# Mutations in a minibinder against a Lachnospiraceae RNA pseudouridylate synthase

The target was an RNA pseudouridylate synthase from Lachnospiraceae.

Target sequence: MRIINETENYIVICKAPGEDSEKDVPGLLASQSEKDAKDYFCVHRLDKTASGLLVYGQNKSAAADLTKQIQDETVEKTYLAVVAGKPETMEGSFHDLLYKDKMKQKSFPVKRMRKGVKEADLSYKVLETIEYEDSLISLVEVKLHTGRFHQIRCQFASRKMPLLGDGKYGSRIKTKSLCLFCNSLGFYDSAAKSKVSFEALPEDEAPWNLFDAFK

Starting binder sequence: MSDHKKPVAPVTVDRGDNTVRIGQYADGNITVIYTRELDEDLRRFVENVIRGFERLGRRRLGKIRFEVRREQV

The predicted pose of the binder on its target:
């Protein structure tokens, strides 16, 4: 975990793979400050295996405001992912019905709306496709329009393009960590009376550094 | 990549006709680029962002540069 920026109302961090957004990050923040872990409010989560930007409230009022923006889907998130293969189009959208299996901690696409099923919408843009170990891999930029459990991982894997390093969703390509990174986070800052956005890049390591976009 | 002077973890503020970009570069300098004069609320936000970069311990406060970027002529 590294701190990106901080105001009196919130703190933006870059989560490392393997850190739990709710259970681990508040304690890590407290270890670097004079505040306690309870003073950092988790208002949204990344998958434990994913990495990238998150915002934490630094007081109850700010946490409530951020929570409302998340519930209203006015927080803007952009992800970078490395997927197996190449999407048929350079830009596109995925629309699915997803069911979360709580026992397996895994999402599944289903054909019918029913109780416990939620709509999942994303758009993507292929930034670059390269050859890797006699197959194709693609760097994609993904914008979420909904925030369902394992949404990006599930929606790409169901189209036979699992994210690299994603054994749960059928990736055959081993990587140090799941190739999913939240690289842009935007929300309204009421103190600044403005939309603010924060950006970050993945670590300079394979497979990320194989793409010209990061050279 | 450092030769291209790209900022680390840039912050963007969009308030309609005033866009503010704040970035820390590999040399430790902080650059604030804006199109219109900052009002009090934006100035406070910019100051908070700058303090955030300094708290990360990468450098003691070096140069803080304020640049006005004009729209395309």
């Amino acid at each position: 975990m590294r701190i990106i920026n901080e105001t009196e109302n919130y703190i933006v961090i870059c989560k490392a793979p393997g850190e739990d957004s709710e259970k681990d990050v508040p304690g890590l923040l407290a270890s670097q400050s004079e505040k306690d872990a309870k003073d950092y409010f988790c208002v949204h989560r990344l998958d434990k295996t994913a990495s990238g930007l998150l915002v934490y409230g630094q007081n109850k009022s700010a946490a409530a405001d951020l929570t409302k923006q998340i519930q209203d889907e006015t927080v803007e998130k952009t992800y970078l992912a490395v997927v197996a293969g190449k999407p048929e189009t350079m830009e596109g959208s995925f629309h699915d019905l997803l069911y979360k299996d709580k026992m397996k901690q895994k999402s599944f696409p289903v054909k019918r709306m029913r109780k416990g099923v939620k709509e999942a919408d994303l758009s993507y843009k292929v930034l670059e496709t390269i050859e890797y170990e006699d197959s194709l891999i693609s760097l994609v930029e993904v914008k979420l329009h909904t925030g369902r459990f394992h949404q990006i991982r599930c929606q790409f894997a169901s189209r036979k393009m699992p994210l690299l390093g994603d054994g749960k969703y059928g990736s055959r390509i081993k990587t140090k960590s799941l190739c999913l990174f939240c690289n842009s986070l935007g929300f309204y800052d009421s103190a600044a009376k403005s939309k603010v956005s924060f950006e970050a890049l993945p670590e300079d390591e394979a497979p990320w550094n194989l793409f010209d976009a990061f050279k | 990549m450092s030769d291209h002077k790209k900022p680390v973890a840039p912050v963007t503020v969009d308030r309609g006709d005033n866009t503010v970009r704040i970035g820390q570069y590999a040399d430790g300098n902080i650059t604030v680029i804006y199109t219109r004069e900052l009002d009090e609320d934006l100035r406070r936000f910019v100051e908070n962002v700058i303090r955030g970069f300094e708290r990360l311990g990468r450098r003691r406060l070096g140069k803080i540069r304020f640049e006005v970027r004009r729209e395309q002529v």

All structures and binding effects described here were predicted by computation, and none was measured in an experiment.

## Trial 1: phenylalanine 53 to threonine

Phe53, in the binder's first helix, only grazed the target's Ile4 and Asn5. Mutating it to threonine left predicted binding about unchanged. Thr53 made no lasting contact with the target, suggesting that the ring had contributed little. The starting design remained the template, the best design so far and the basis for the next mutation.

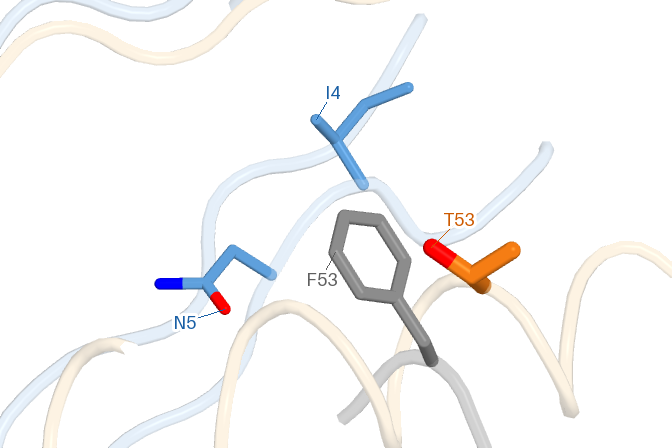
Phenylalanine 53 to threonine beside target Ile4 and Asn5, with the old side chain gray, the new one orange and target residues blue. Here and below, any dashes link polar atoms that lie close in one sampled model; the text counts only contacts that most of the models share.

## Trial 2: valine 13 to glutamine

Val13, in the binder's first strand, rested against the target's Val196. Glutamine here gave a predicted loss, and the template kept valine. The variant could not be placed reliably on the target, but a polar amide plausibly suits a nonpolar neighbor poorly.

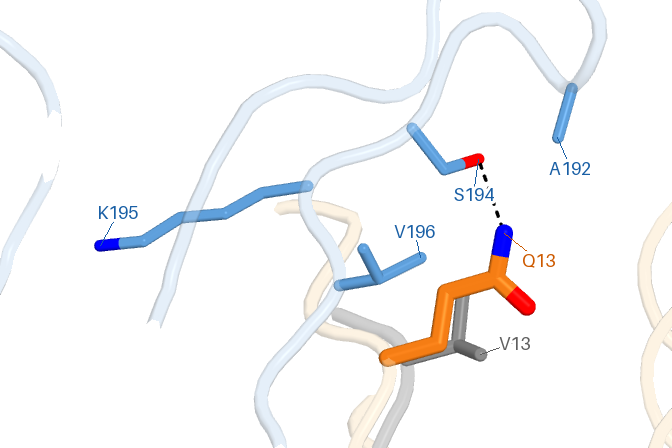
Valine 13 to glutamine, with target Ala192, Ser194, Lys195 and Val196.

## Trial 3: phenylalanine 45 to tyrosine

Phe45, in the binder's first helix, lay against the target's Ala192 and Val196. Adding a hydroxyl to make tyrosine was computed to be roughly neutral and was not carried forward. Tyr45 kept both contacts and hydrogen-bonded to target Tyr10 and Asp189, while binder Arg21 gained a salt bridge to target Glu199. The new bonds may only have repaid the cost of stripping water from polar groups.

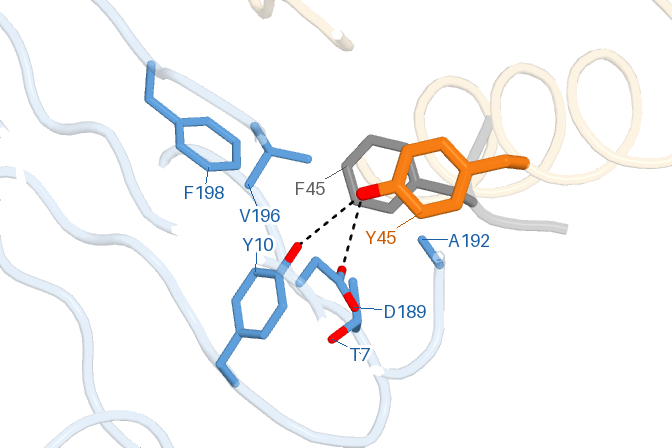
Phenylalanine 45 to tyrosine, with target Thr7, Tyr10, Asp189, Ala192, Val196 and Phe198.

## Trial 4: valine 11 to tryptophan

Val11, in the binder's first strand, packed against the target's Phe198. The predicted effect of tryptophan was negative, so valine stayed. No dependable model of the complex emerged, though the large indole may have been too bulky for the space.

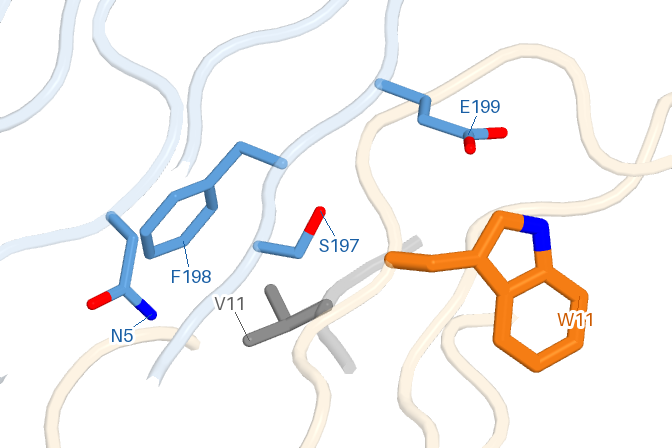
Valine 11 to tryptophan, with target Asn5, Ser197, Phe198 and Glu199.

## Trial 5: phenylalanine 53 to leucine

The binder's Phe53, lightly touching target Ile4 and Asn5, was next changed to leucine. This was predicted to diminish binding, and the template stood. The bound arrangement was uncertain, and the contacts do not explain why threonine was tolerated here while leucine was not.

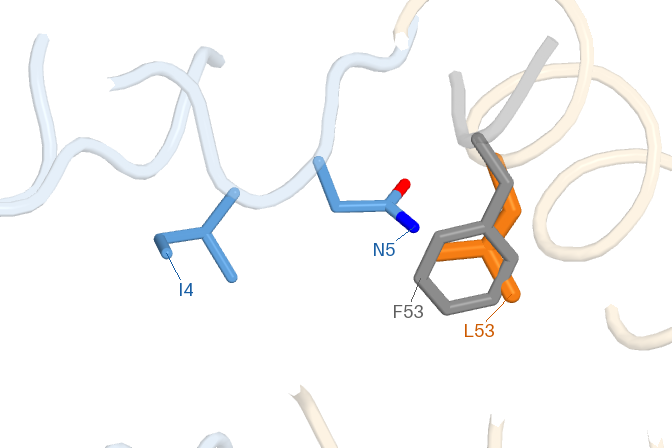
Phenylalanine 53 to leucine, with target Ile4 and Asn5.

## Trial 6: proline 10 to alanine

Pro10, in the binder's first strand, leaned on the target's Glu199 and shared a backbone hydrogen bond with it. Alanine brought a large predicted gain, and this variant became the template.

Ala10 kept the backbone bond without the packing. Binder Arg21, in the second strand, formed a salt bridge with Glu199, while binder Val49 lost its backbone hydrogen bond to target Asn5. Proline restricts the backbone and lacks an amide hydrogen, so alanine probably allowed more regular pairing between the binder and target strands. The salt bridge alone seems an insufficient explanation, since it also appeared in trial 3 without benefit.

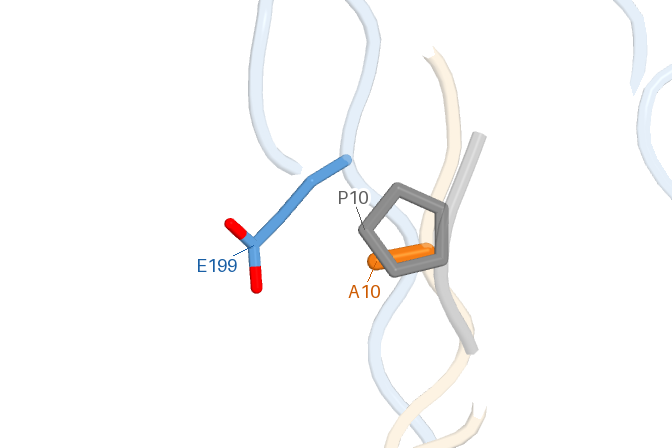
Proline 10 to alanine, with target Glu199.

## Trial 7: arginine 15 to histidine

Arg15, in the binder's first strand, touched and hydrogen-bonded to the target's Ser194. Histidine made little difference to predicted binding, so the template retained arginine. His15 also bonded to Ser194, and it lay against target Lys193 and bonded to its backbone. One polar side chain apparently could stand in for the other.

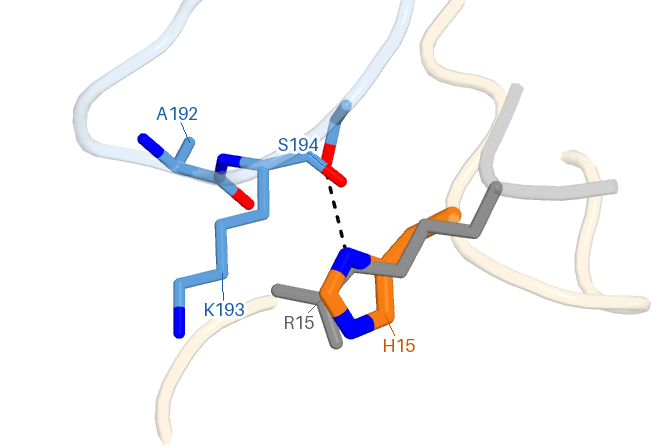
Arginine 15 to histidine, with target Ala192, Lys193 and Ser194.

## Trial 8: valine 13 to isoleucine

The binder's Val13, in contact with target Val196, was lengthened by one carbon to isoleucine. The mutation was computed to be favorable and joined the template. Ile13 reached target Ser194 as well as Val196. It likely filled a little more space while preserving valine's nonpolar character and the beta branching that suits a strand.

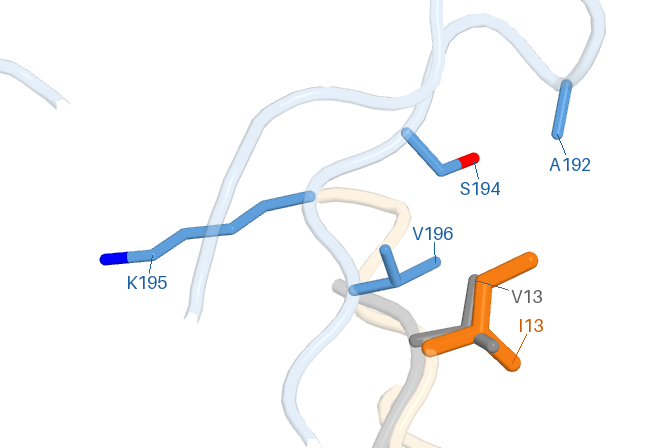
Valine 13 to isoleucine, with target Ala192, Ser194, Lys195 and Val196.

## Trial 9: valine 11 to lysine

Lysine replaced the binder's Val11, which sat against target Phe198. A large predicted loss followed, and the template was unchanged. Lys11 touched target Asn5, Val196 and Phe198, but binder Phe45 lost contact with Val196. The longer side chain probably put a charge in a largely nonpolar spot and crowded its neighbors. Together with the tryptophan result, this suggested a preference for a compact residue.

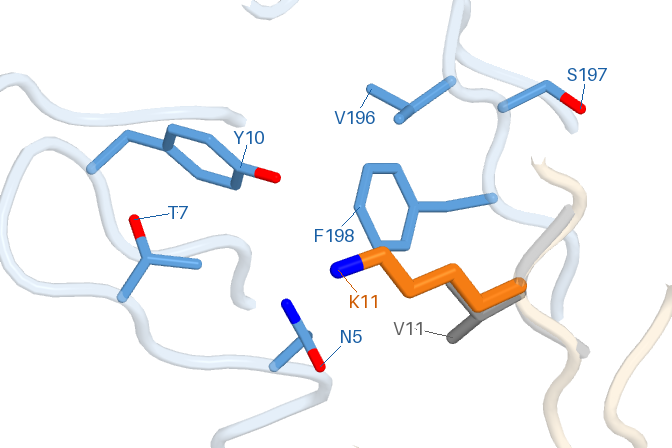
Valine 11 to lysine, with target Asn5, Thr7, Tyr10, Val196, Ser197 and Phe198.

## Trial 10: arginine 15 to tyrosine

In the current template, the binder's Arg15 still hydrogen-bonded to target Ser194. Tyrosine was computed to be unfavorable and was dropped. Its ring rested on Ser194 without bonding to it, so packing seemed a poor substitute for the polar interaction.

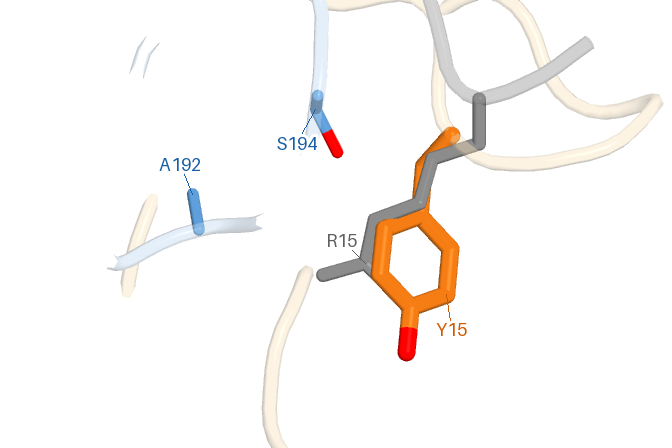
Arginine 15 to tyrosine, with target Ala192 and Ser194.

## Trial 11: arginine 15 to leucine

The same binder arginine, partner to target Ser194, was changed to leucine. The predicted effect was strongly negative, and arginine stayed. Leu15 merely brushed target Ala192 and Ser194. The series at this position suggested that the hydrogen bond mattered: histidine kept it, tyrosine offered only packing, and leucine offered hardly even that.

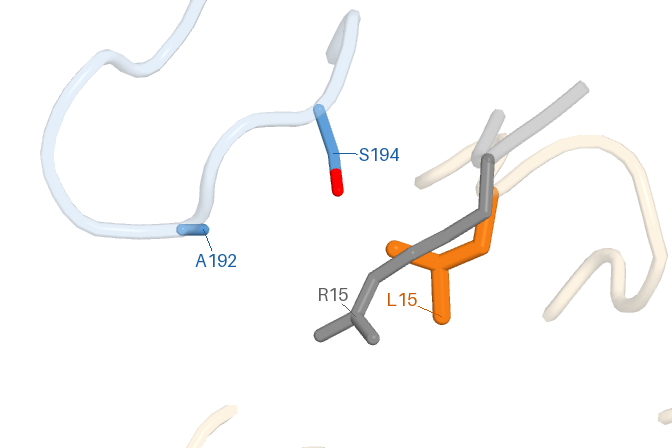
Arginine 15 to leucine, with target Ala192 and Ser194.

## Trial 12: isoleucine 13 to tyrosine

The binder's Ile13 nestled against target Ser194 and Val196. Tyrosine was predicted to diminish binding sharply, so the template kept isoleucine.

Tyr13 held both contacts and added target Ala192, and binder Leu56 picked up target Arg2 and Ile4. However, binder Phe45 came away from Val196, as it had in trial 9. The bulky ring may have disturbed the way strand and helix packed together on the target, at a cost the extra contacts could not offset.

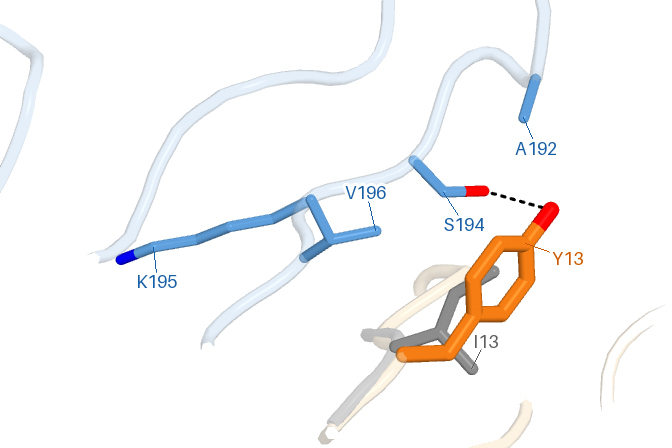
Isoleucine 13 to tyrosine, with target Ala192, Ser194, Lys195 and Val196.

## Trial 13: aspartate 14 to glutamine

Asp14, in the binder's first strand, was paired backbone to backbone with the target's Lys195. With glutamine, predicted binding stayed about level, and the template kept aspartate. Gln14 made the same hydrogen bond. Because that bond used only main-chain atoms, the side chain's charge probably mattered little.

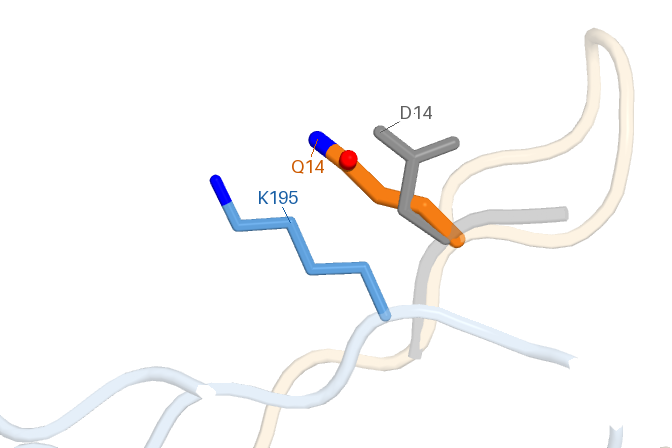
Aspartate 14 to glutamine, with target Lys195.

## Trial 14: alanine 10 to arginine

The binder's Ala10 met target Glu199 through a backbone hydrogen bond. Mutation to arginine produced a predicted loss and was not retained. Arg10 preserved that bond, lay against Glu199 and formed a salt bridge with it, but binder Arg21 lost its own bridge to the same glutamate. The two arginines likely competed for one partner, so the new pairing merely displaced an existing one.

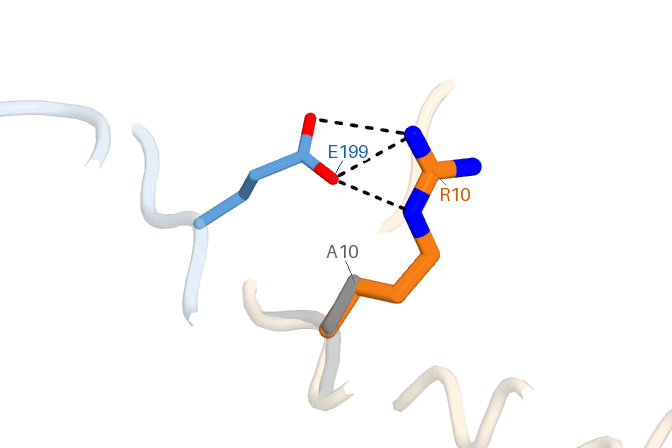
Alanine 10 to arginine, with target Glu199.

## Trial 15: leucine 56 to glutamate

Leu56, in the binder's first helix, touched the target's Ile3. Glutamate was predicted to boost binding greatly, and the variant became the template.

Glu56 lay against target Arg2 instead. Along the helix, binder Asn48 gained a hydrogen bond to the backbone of target Glu6, binder Arg55 lost its salt bridge to Glu6, and binder Arg60 came close to the similarly charged Arg2. A negative side chain may have suited these positive surroundings better than leucine did, although Glu56 formed no modelled salt bridge with the target. With several contacts shifting at once, the cause remained uncertain.

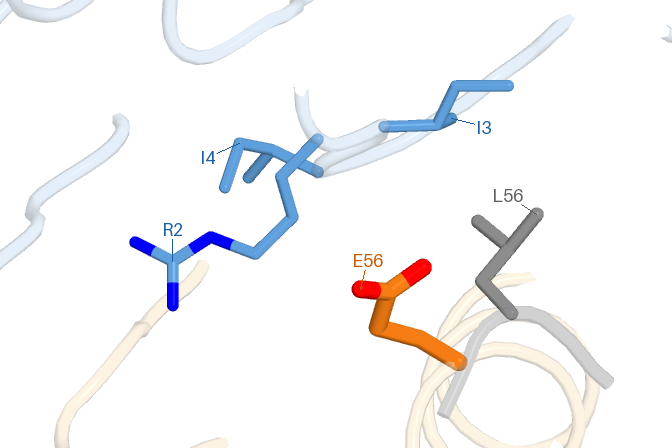
Leucine 56 to glutamate, with target Arg2, Ile3 and Ile4.

## Trial 16: alanine 9 to tyrosine

Ala9, in the binder's first strand, made only glancing contact with target Ile4, Glu199 and Ala200. Tyrosine was computed to be unfavorable, leaving the template as it was.

Tyr9 packed against target Arg2, Ile4 and Ala200. Binder Gln24 gained a hydrogen bond to Arg2, and binder Arg60 was no longer near that residue. Farther along the strand, binder Arg15 lost its bond to the backbone of target Ala192, so accommodating the ring may have shifted the strand.

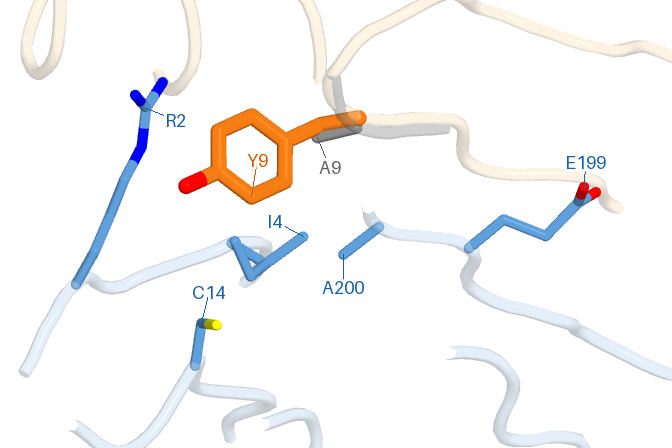
Alanine 9 to tyrosine, with target Arg2, Ile4, Cys14, Glu199 and Ala200.

## The resulting design and what the target favors

The best design combined proline 10 to alanine, valine 13 to isoleucine and leucine 56 to glutamate. It showed a large predicted gain over the start, and its interface was modelled with confidence.

Final binder sequence: MSDHKKPVAAVTIDRGDNTVRIGQYADGNITVIYTRELDEDLRRFVENVIRGFEREGRRRLGKIRFEVRREQV

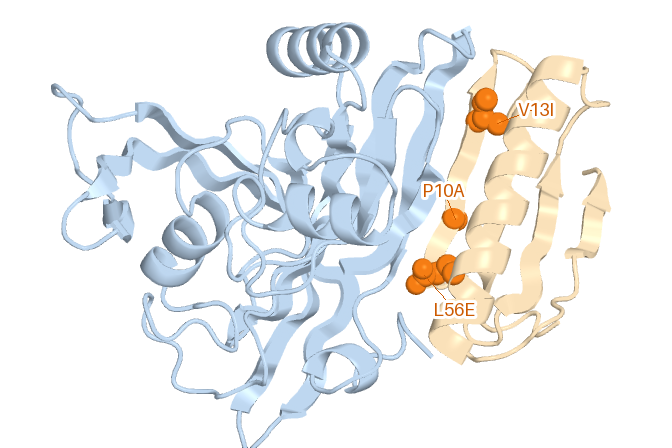
The whole final complex, with the target pale blue, the binder pale orange and side chains that differ from the start as orange spheres.

The predictions favored a binder that laid a strand alongside the target's own, with the backbones of binder residues 8, 10, 12 and 14 bonded to target Leu201, Glu199, Ser197 and Lys195, respectively. On that binder strand, they preferred a small alanine at 10, a compact nonpolar valine at 11 against target Phe198, and isoleucine at 13 against target Val196. Position 15 did best with arginine or histidine, each able to hydrogen-bond to target Ser194.

Beyond the strand, the favored models had binder Arg21 paired with target Glu199, an aromatic ring at binder position 45 on target Val196, and glutamate at binder position 56 beside target Arg2.

The predictions disfavored proline or arginine at binder position 10, tyrosine at 9, bulky or polar residues at 11 and 13, leucine at 53, and side chains that gave up the hydrogen bond at 15. Extra contacts tended not to help when they came at the expense of Phe45's packing or the polar bonds around the paired strands.